Binder design notes: a two-helix minibinder against an ANTAR domain-containing protein from Mycobacterium

The target is an ANTAR domain-containing protein from Mycobacterium sp. IEC1808; the sequence used may be only one domain of it. ANTAR domains are best known as RNA-binding modules in bacterial gene regulation. The binder is a 77-residue minibinder.

Target sequence: METAHPRPDWPADSGVWQATGIIMNRFDLDSEHALDVLRRMSQRCMRPMWRVAEEVIRHNDPVRAFQRLEEDGLGPG

Starting binder sequence: PSEEEEEEEERLRELRVIRIMLEIAIPHIISQAKSMSEEGRREMIRNLEEAARDYENQGKKEVARMIKEAIKTIRSQ

Computed backbone of the complex, before any changes:
Amino acid sequence: METAHPRPDWPADSGVWQATGIIMNRFDLDSEHALDVLRRMSQRCMRPMWRVAEEVIRHNDPVRAFQRLEEDGLGPG
Amino acid sequence: PSEEEEEEEERLRELRVIRIMLEIAIPHIISQAKSMSEEGRREMIRNLEEAARDYENQGKKEVARMIKEAIKTIRSQ
């Protein structure tokens, strides 16, 4: 479901779409399902989606990204 | 810790992460399979079977079992 609204943060939004594409390829999912995977990852590691997306892009792999986010899971300190 | 202990710790972390990622991804894979063409679904099953074999060969039997259960679910739909 799309909603029209201002885009206040283009770099974070662009990263989310790039990460979604990586997840689509990794799990053979369409964009809607892959975006929800990213959202679920964000919920599980308690990090905002832009942070998760950044790690997914950095590693070109959602599994490795999640591992790194979990290793840093002592939180913002 | 020794090099071997560091490798084992990373292996265990990797296993936990993979399990969590599959817990997130498998419901989406199953849901998407409902709307795929027969050819697309067959290709998805083939890729899942390959992944399960790869995890089995790595000794990650629990992960392989999760994938095999997903395949059964997809076939029963």

The site on the target was formed by two helical stretches and a short loop. Phe27, Val37, Met41, Pro62, Val63 and Phe66 gave it a greasy center. Around them lay charged residues: Arg40 and Arg44 on one side, Asp28, Asp30 and Asp36 on another, and Glu70 and Glu71 at the far end. The binder covered this surface mostly with its first helix, from Val17 to Gln32. All structures here are models, and whether a replacement helped or hurt binding was likewise computed, never measured.

Each candidate was built on the baseline, meaning the best design so far, and compared with it.

1. The first candidate carried Glu10 to Leu, near the start of the binder's helix 1. Glu10 made only a marginal contact with the target's Gln67. Note: Glu10 to Leu was expected to leave the complex with the target about unchanged, and the baseline was kept. Leu10 had no lasting contact with the target. The position probably lay too far out on the edge for its side chain to matter much.

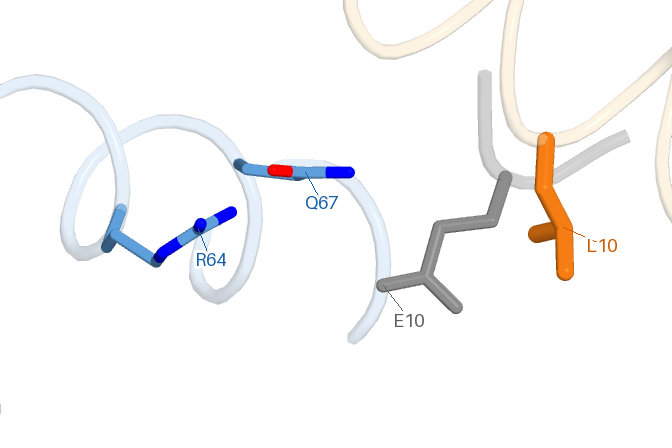
Glu10 to Leu in close-up, with the old side chain in gray, the new one in orange and the target's Arg64 and Gln67 in blue. Dashes in these pictures mark polar contacts in a single prediction; some don't hold up in repeat predictions, and the text doesn't count them.

2. The next replacement was Gln32 to Arg, at the other end of the binder's contact surface. Gln32 hydrogen-bonded to the backbone of the target's Asp28 and Asp30 and touched Leu29, Asp30 and His33. With Gln32 to Arg, the predicted hold of the binder on the target was about unchanged, so the baseline stayed. Arg32 kept only the contact with Leu29, and the binder's Met21 lost its contact with Pro62. Arginine's positive charge may have suited this acidic loop well enough to offset the lost contacts.

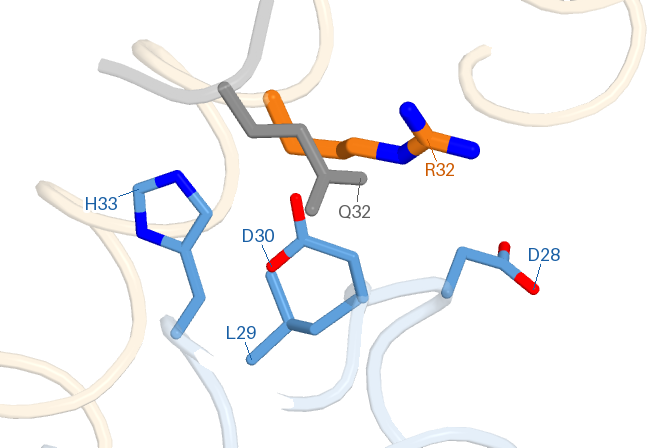
Gln32 to Arg in close-up, with the target's Asp28, Leu29, Asp30 and His33.

3. This candidate combined Glu10 to Asp with Ala25 to Met. Glu10 grazed the target's Gln67, while Ala25, in the middle of helix 1, sat against Phe27. Of the two, the baseline and the double variant, the better predicted binder was the baseline, by a plain margin. Asp10 made no lasting contact. Met25 touched Phe27 and Val37, but the binder's Met21 lost its own contact with Phe27. The longer side chain may have crowded its neighbor, though Ala25 to Met was not tested alone.

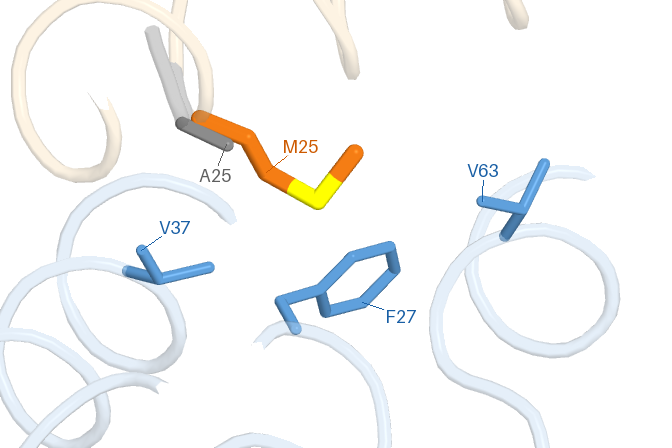
Ala25 to Met in close-up, with the target's Phe27, Val37 and Val63.

4. Here Ile24 was changed to Thr. Ile24 sat mid-helix against the target's Val37, Arg40 and Met41. Note: Ile24 to Thr was expected to weaken the complex with the target greatly, and the baseline was kept. The modelling did not settle on a reliable placement, so no new contacts can be read. Threonine is smaller and more polar than isoleucine, which probably cost greasy contact here.

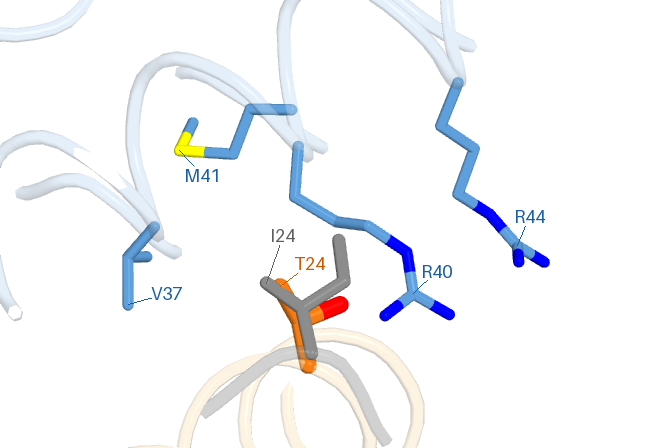
Ile24 to Thr in close-up, with the target's Val37, Arg40, Met41 and Arg44.

5. Two replacements came together: Met21 to Lys and Glu23 to Asp. Met21 reached into the greasy center, touching the target's Phe27, Met41, Pro62, Val63 and Phe66, and Glu23 formed a salt bridge with Arg44. With both changes, the hold of the binder on the target was predicted to loosen severely, and the baseline stayed. Lys21 kept only Phe66, and Asp23 had no lasting contact. New contacts from the binder's Met44 and Asn47 to Asp28 did not make up for this. A charged side chain probably suits that greasy center poorly, but the shares of the two replacements cannot be separated.

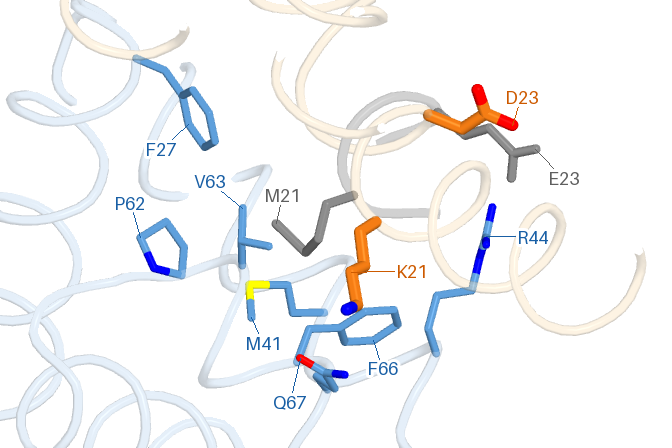
Met21 to Lys and Glu23 to Asp in close-up, with the target's Phe27, Met41, Arg44, Pro62, Val63, Phe66 and Gln67.

6. Ile18 to Phe was tried next, on helix 1 beside the main contact face. Ile18 only brushed the target's Val63. Of the two, the baseline and the Ile18 to Phe variant, neither was predicted to be clearly the better binder, and the baseline was retained. Phe18 rested more firmly on Val63. The larger ring seems to have added too little contact to count.

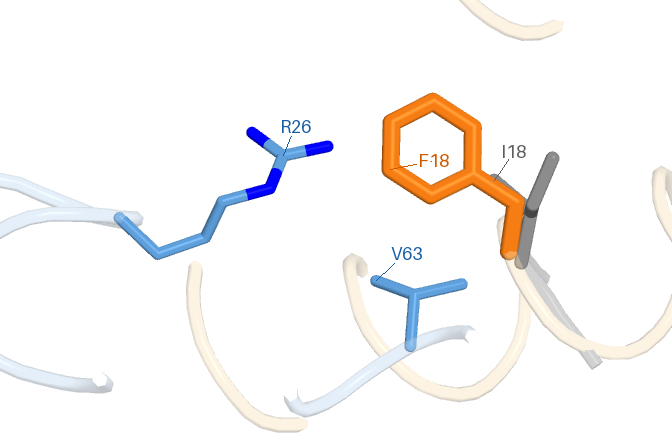
Ile18 to Phe in close-up, with the target's Arg26 and Val63.

7. This candidate paired Ile24 to Phe with Ala25 to Gly. Ile24 touched the target's Val37, Arg40 and Met41, and Ala25 touched Phe27. Note: the pair was expected to weaken the complex with the target greatly, so the baseline did not change. No dependable pose emerged, which leaves the new contacts unknown. Phenylalanine may be too bulky for the space isoleucine filled, and glycine may have loosened the helix; the result does not say which mattered more.

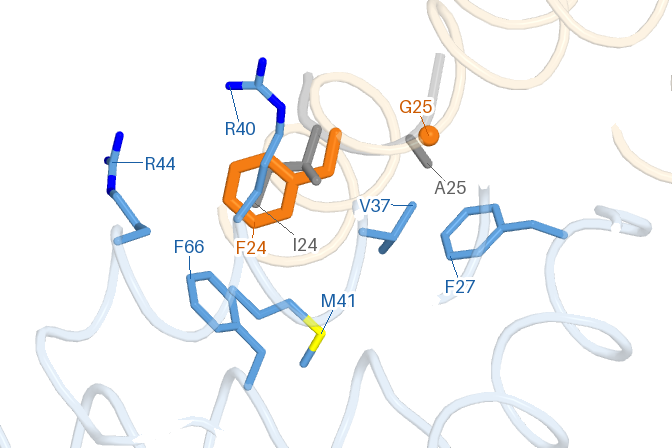
Ile24 to Phe and Ala25 to Gly in close-up, with the target's Phe27, Val37, Arg40, Met41, Arg44 and Phe66.

8. Arg13 to Trp and Ile24 to Glu were made together. Arg13, early in helix 1, barely met the target's Glu71; Ile24 had the same three contacts as before. With these two replacements, the binder's hold on the target was predicted to loosen severely, and the baseline stayed. Again the model gave no trustworthy placement. Glutamate might have been drawn to the nearby arginines, but its charge probably sat badly against Val37 and Met41. The part played by Trp13 is unknown.

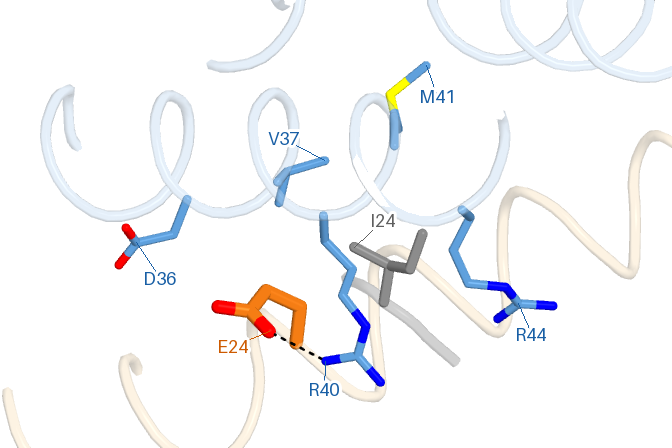
Ile24 to Glu in close-up, with the target's Asp36, Val37, Arg40, Met41 and Arg44.

9. The replacements were Met21 to Trp and Gln32 to Met. Met21 filled the greasy center of the site, and Gln32 bonded to the loop backbone at the target's Asp28 and Asp30. Of the two, the baseline and this variant, the better predicted binder was the baseline, by a large margin. Trp21 touched Ile23, Phe27, Val37, Met41, Pro62 and Val63 but no longer Phe66. Met32 kept its neighbors without the hydrogen bonds. The binder's Ala25 lost Phe27, and His28 lost Leu29. Tryptophan's bulk may have pushed those neighbors away, though the two changes were not separated.

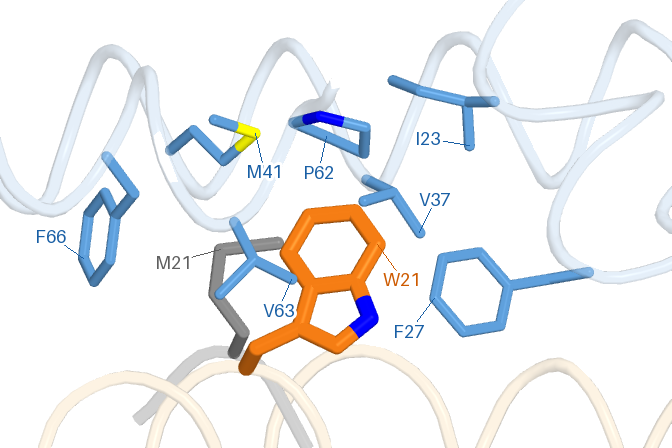
Met21 to Trp in close-up, with the target's Ile23, Phe27, Val37, Met41, Pro62, Val63 and Phe66.

10. Met44 to Lys moved attention to the binder's helix 2. Met44 scarcely met the target's Asp28. Note: Met44 to Lys was expected to strengthen the complex with the target, by a plain margin, and the variant became the new baseline. Lys44 formed a salt bridge with Asp28 and a hydrogen bond to its backbone. A positive charge opposite an acidic residue is the likely reason.

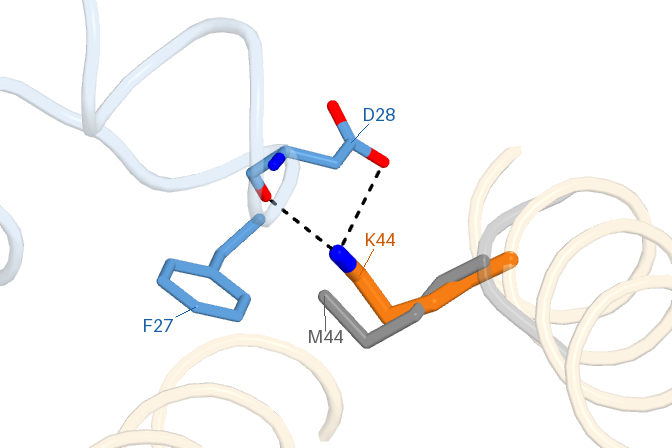
Met44 to Lys in close-up, with the target's Phe27 and Asp28.

11. On the new baseline, Ile29 to Tyr was combined with Gln32 to Arg. Ile29 lightly touched the target's Phe27 and Leu29, and Gln32 held the loop as before. With both in place, the hold of the binder on the target was predicted to loosen severely, and the Lys44 baseline stayed. No reliable pose was found. Gln32 to Arg alone had made little difference on the earlier baseline, so suspicion falls on the larger, more polar tyrosine, without proof.

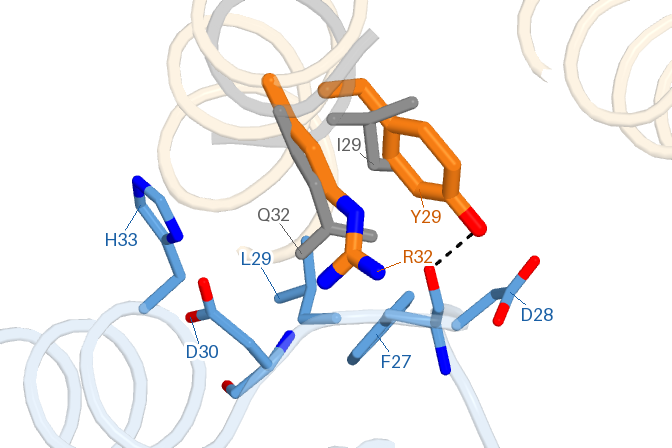
Gln32 to Arg and Ile29 to Tyr in close-up, with the target's Phe27, Asp28, Leu29, Asp30 and His33.

12. Met21 to Glu was tested alone. Met21 still touched the target's Phe27, Met41, Pro62, Val63 and Phe66. Of the two, the baseline and the Met21 to Glu variant, the better predicted binder was the baseline, by a large margin. The binder shifted on the target. Glu21 gained a salt bridge with Arg26 and touched Ile23, Phe27 and Met41, but lost Pro62, Val63 and Phe66. The new charge pair apparently did not repay the lost greasy contact.

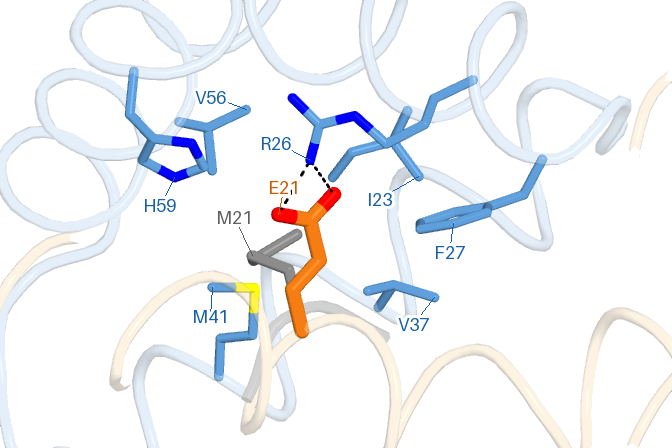
Met21 to Glu in close-up, with the old binder laid onto the new pose and the target's Ile23, Arg26, Phe27, Val37, Met41, Val56 and His59.

13. Ile20 to Trp followed. Ile20 sat on helix 1 against the target's Arg44 and Phe66. Note: Ile20 to Trp was expected to weaken the complex with the target, by a plain margin, and the baseline was kept. Trp20 touched Arg40, Met41, Arg44 and Phe66, more than isoleucine had. However, the binder's Ile24 lost Met41 and His28 lost Val37. The large ring may have disturbed its neighbors.

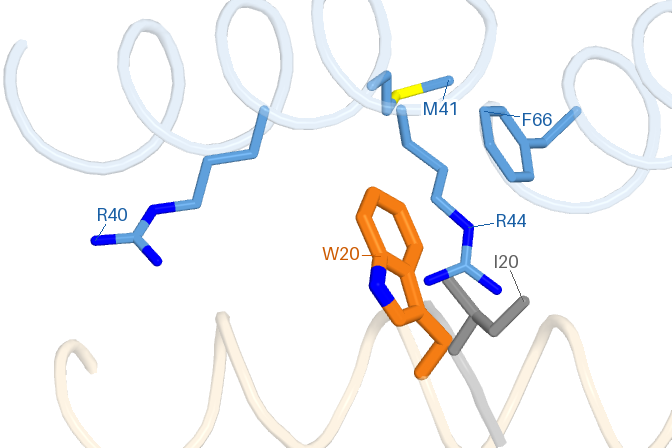
Ile20 to Trp in close-up, with the target's Arg40, Met41, Arg44 and Phe66.

14. The same position was then changed from Ile20 to Phe, with the same starting contacts, Arg44 and Phe66 of the target. With Ile20 to Phe, the hold of the binder on the target was predicted to loosen severely, so the baseline stayed. Phe20 kept both contacts, while Ile24 and His28 lost the same ones as with tryptophan. An aromatic ring seems to fit poorly here, but the contacts do not explain why this smaller ring fared worse than tryptophan.

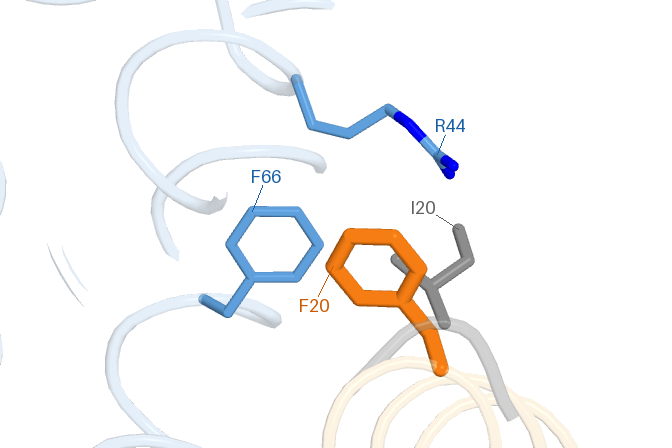
Ile20 to Phe in close-up, with the target's Arg44 and Phe66.

15. Ile24 to Met was paired with Lys44 to Phe. Ile24 touched the target's Val37, Arg40 and Met41, and Lys44 held Asp28 through its salt bridge and hydrogen bond. Of the two, the baseline and this variant, the better predicted binder was the baseline, by a large margin. Met24 lost Val37, and Phe44 touched Asp28 without any charge pairing. Losing the positive charge probably hurt, but the share due to Met24 is unknown.

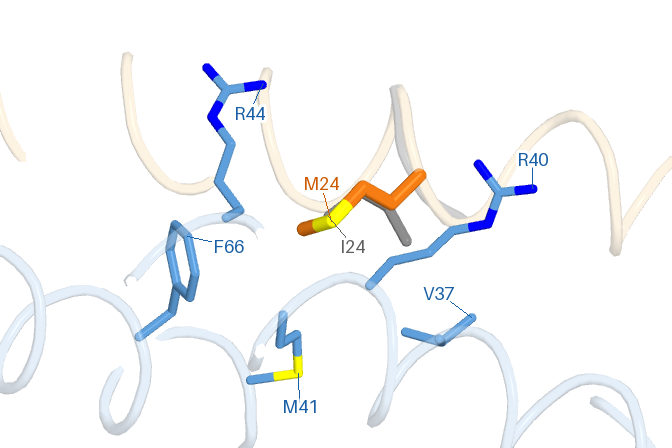
Ile24 to Met in close-up, with the target's Val37, Arg40, Met41, Arg44 and Phe66.

16. This candidate carried Ile20 to Asp and Ser31 to Glu. Ile20 touched the target's Arg44 and Phe66; Ser31 barely met His33. Note: the pair was expected to weaken the complex with the target, by a plain margin, and the baseline did not change. Asp20 formed a salt bridge with Arg44 but gave up Phe66, while Glu31 settled against His33. The salt bridge probably did not replace the lost greasy contact, though the two effects remain mixed.

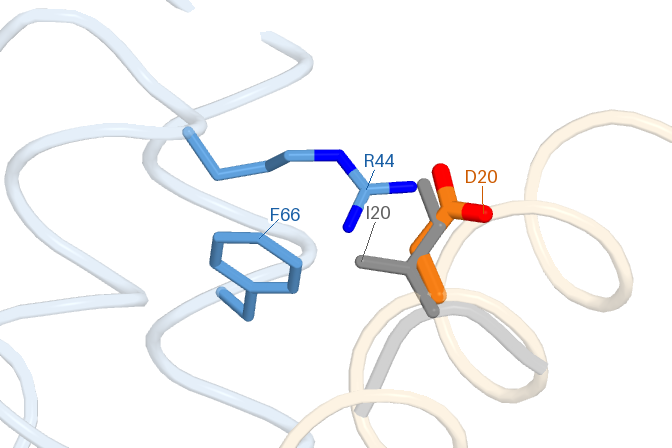
Ile20 to Asp in close-up, with the target's Arg44 and Phe66.

17. Glu14 to Phe and Arg16 to Glu were made near the start of the contact surface. Glu14 barely met the target's Gln67, and Arg16 had a salt bridge with Glu70. With this pair, the binder's predicted hold on the target was about unchanged, and the baseline stayed. Phe14 still only brushed Gln67, and Glu16 made no lasting contact. The lost salt bridge, at the rim, was probably worth little, unless Phe14 hid its cost.

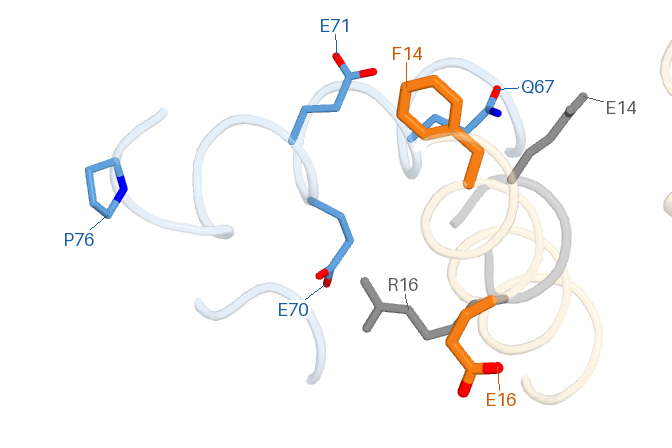
Glu14 to Phe and Arg16 to Glu in close-up, with the target's Gln67, Glu70, Glu71 and Pro76.

18. Val17 to Ile and His28 to Ile came together. Val17 touched the target's Phe66 and Gln67. His28 touched Leu29, His33, Asp36 and Val37, with hydrogen bonds to His33 and Asp36. Of the two, the baseline and this variant, the better predicted binder was the variant, by a plain margin, and it became the new baseline. Ile17 added Glu70. Ile28 kept all four neighbors but not the hydrogen bonds, and Gln32 lost its bond to Asp28. Greasier side chains may suit Leu29, Val37 and Phe66 better, but neither replacement can claim the gain alone.

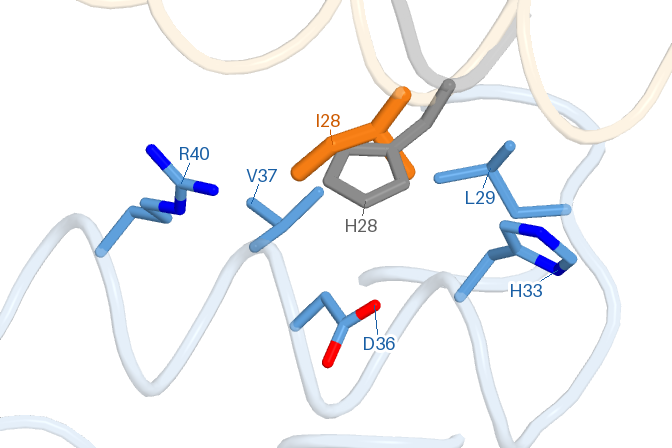
His28 to Ile in close-up, with the target's Leu29, His33, Asp36, Val37 and Arg40.

The best design overall was this last one, carrying Val17 to Ile, His28 to Ile and Met44 to Lys. It was predicted to bind far better than the start.

Final binder sequence: PSEEEEEEEERLRELRIIRIMLEIAIPIIISQAKSMSEEGRREKIRNLEEAARDYENQGKKEVARMIKEAIKTIRSQ

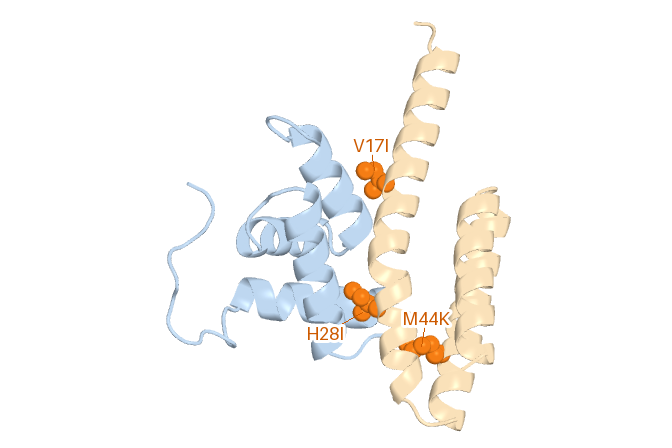
The whole final complex, with the target in pale blue, the binder in pale orange and the side chains that differ from the start as orange spheres.

What this target wants from a binder, as far as the predictions go, is a greasy helix face with charge placed at its edge. Binder positions 20, 21 and 24 carry the center. The predictions favor isoleucine at 20 and 24 and methionine at 21; every replacement tried there scored worse, whether charged, polar or aromatic, although several came with a second change. Position 25 seems to want a small alanine against Phe27, but it was never tested alone. Isoleucine at 17 and 28 is favored as a pair.

On helix 2, a lysine at 44 facing the target's Asp28 is the clearest single gain. Position 32 tolerated arginine in place of glutamine, and positions 10 and 18 appear forgiving. The main things to avoid are charges buried in the greasy center and bulky rings at 20. More contacts did not always mean a better prediction, since a large side chain could gain neighbors of its own while costing the binder others.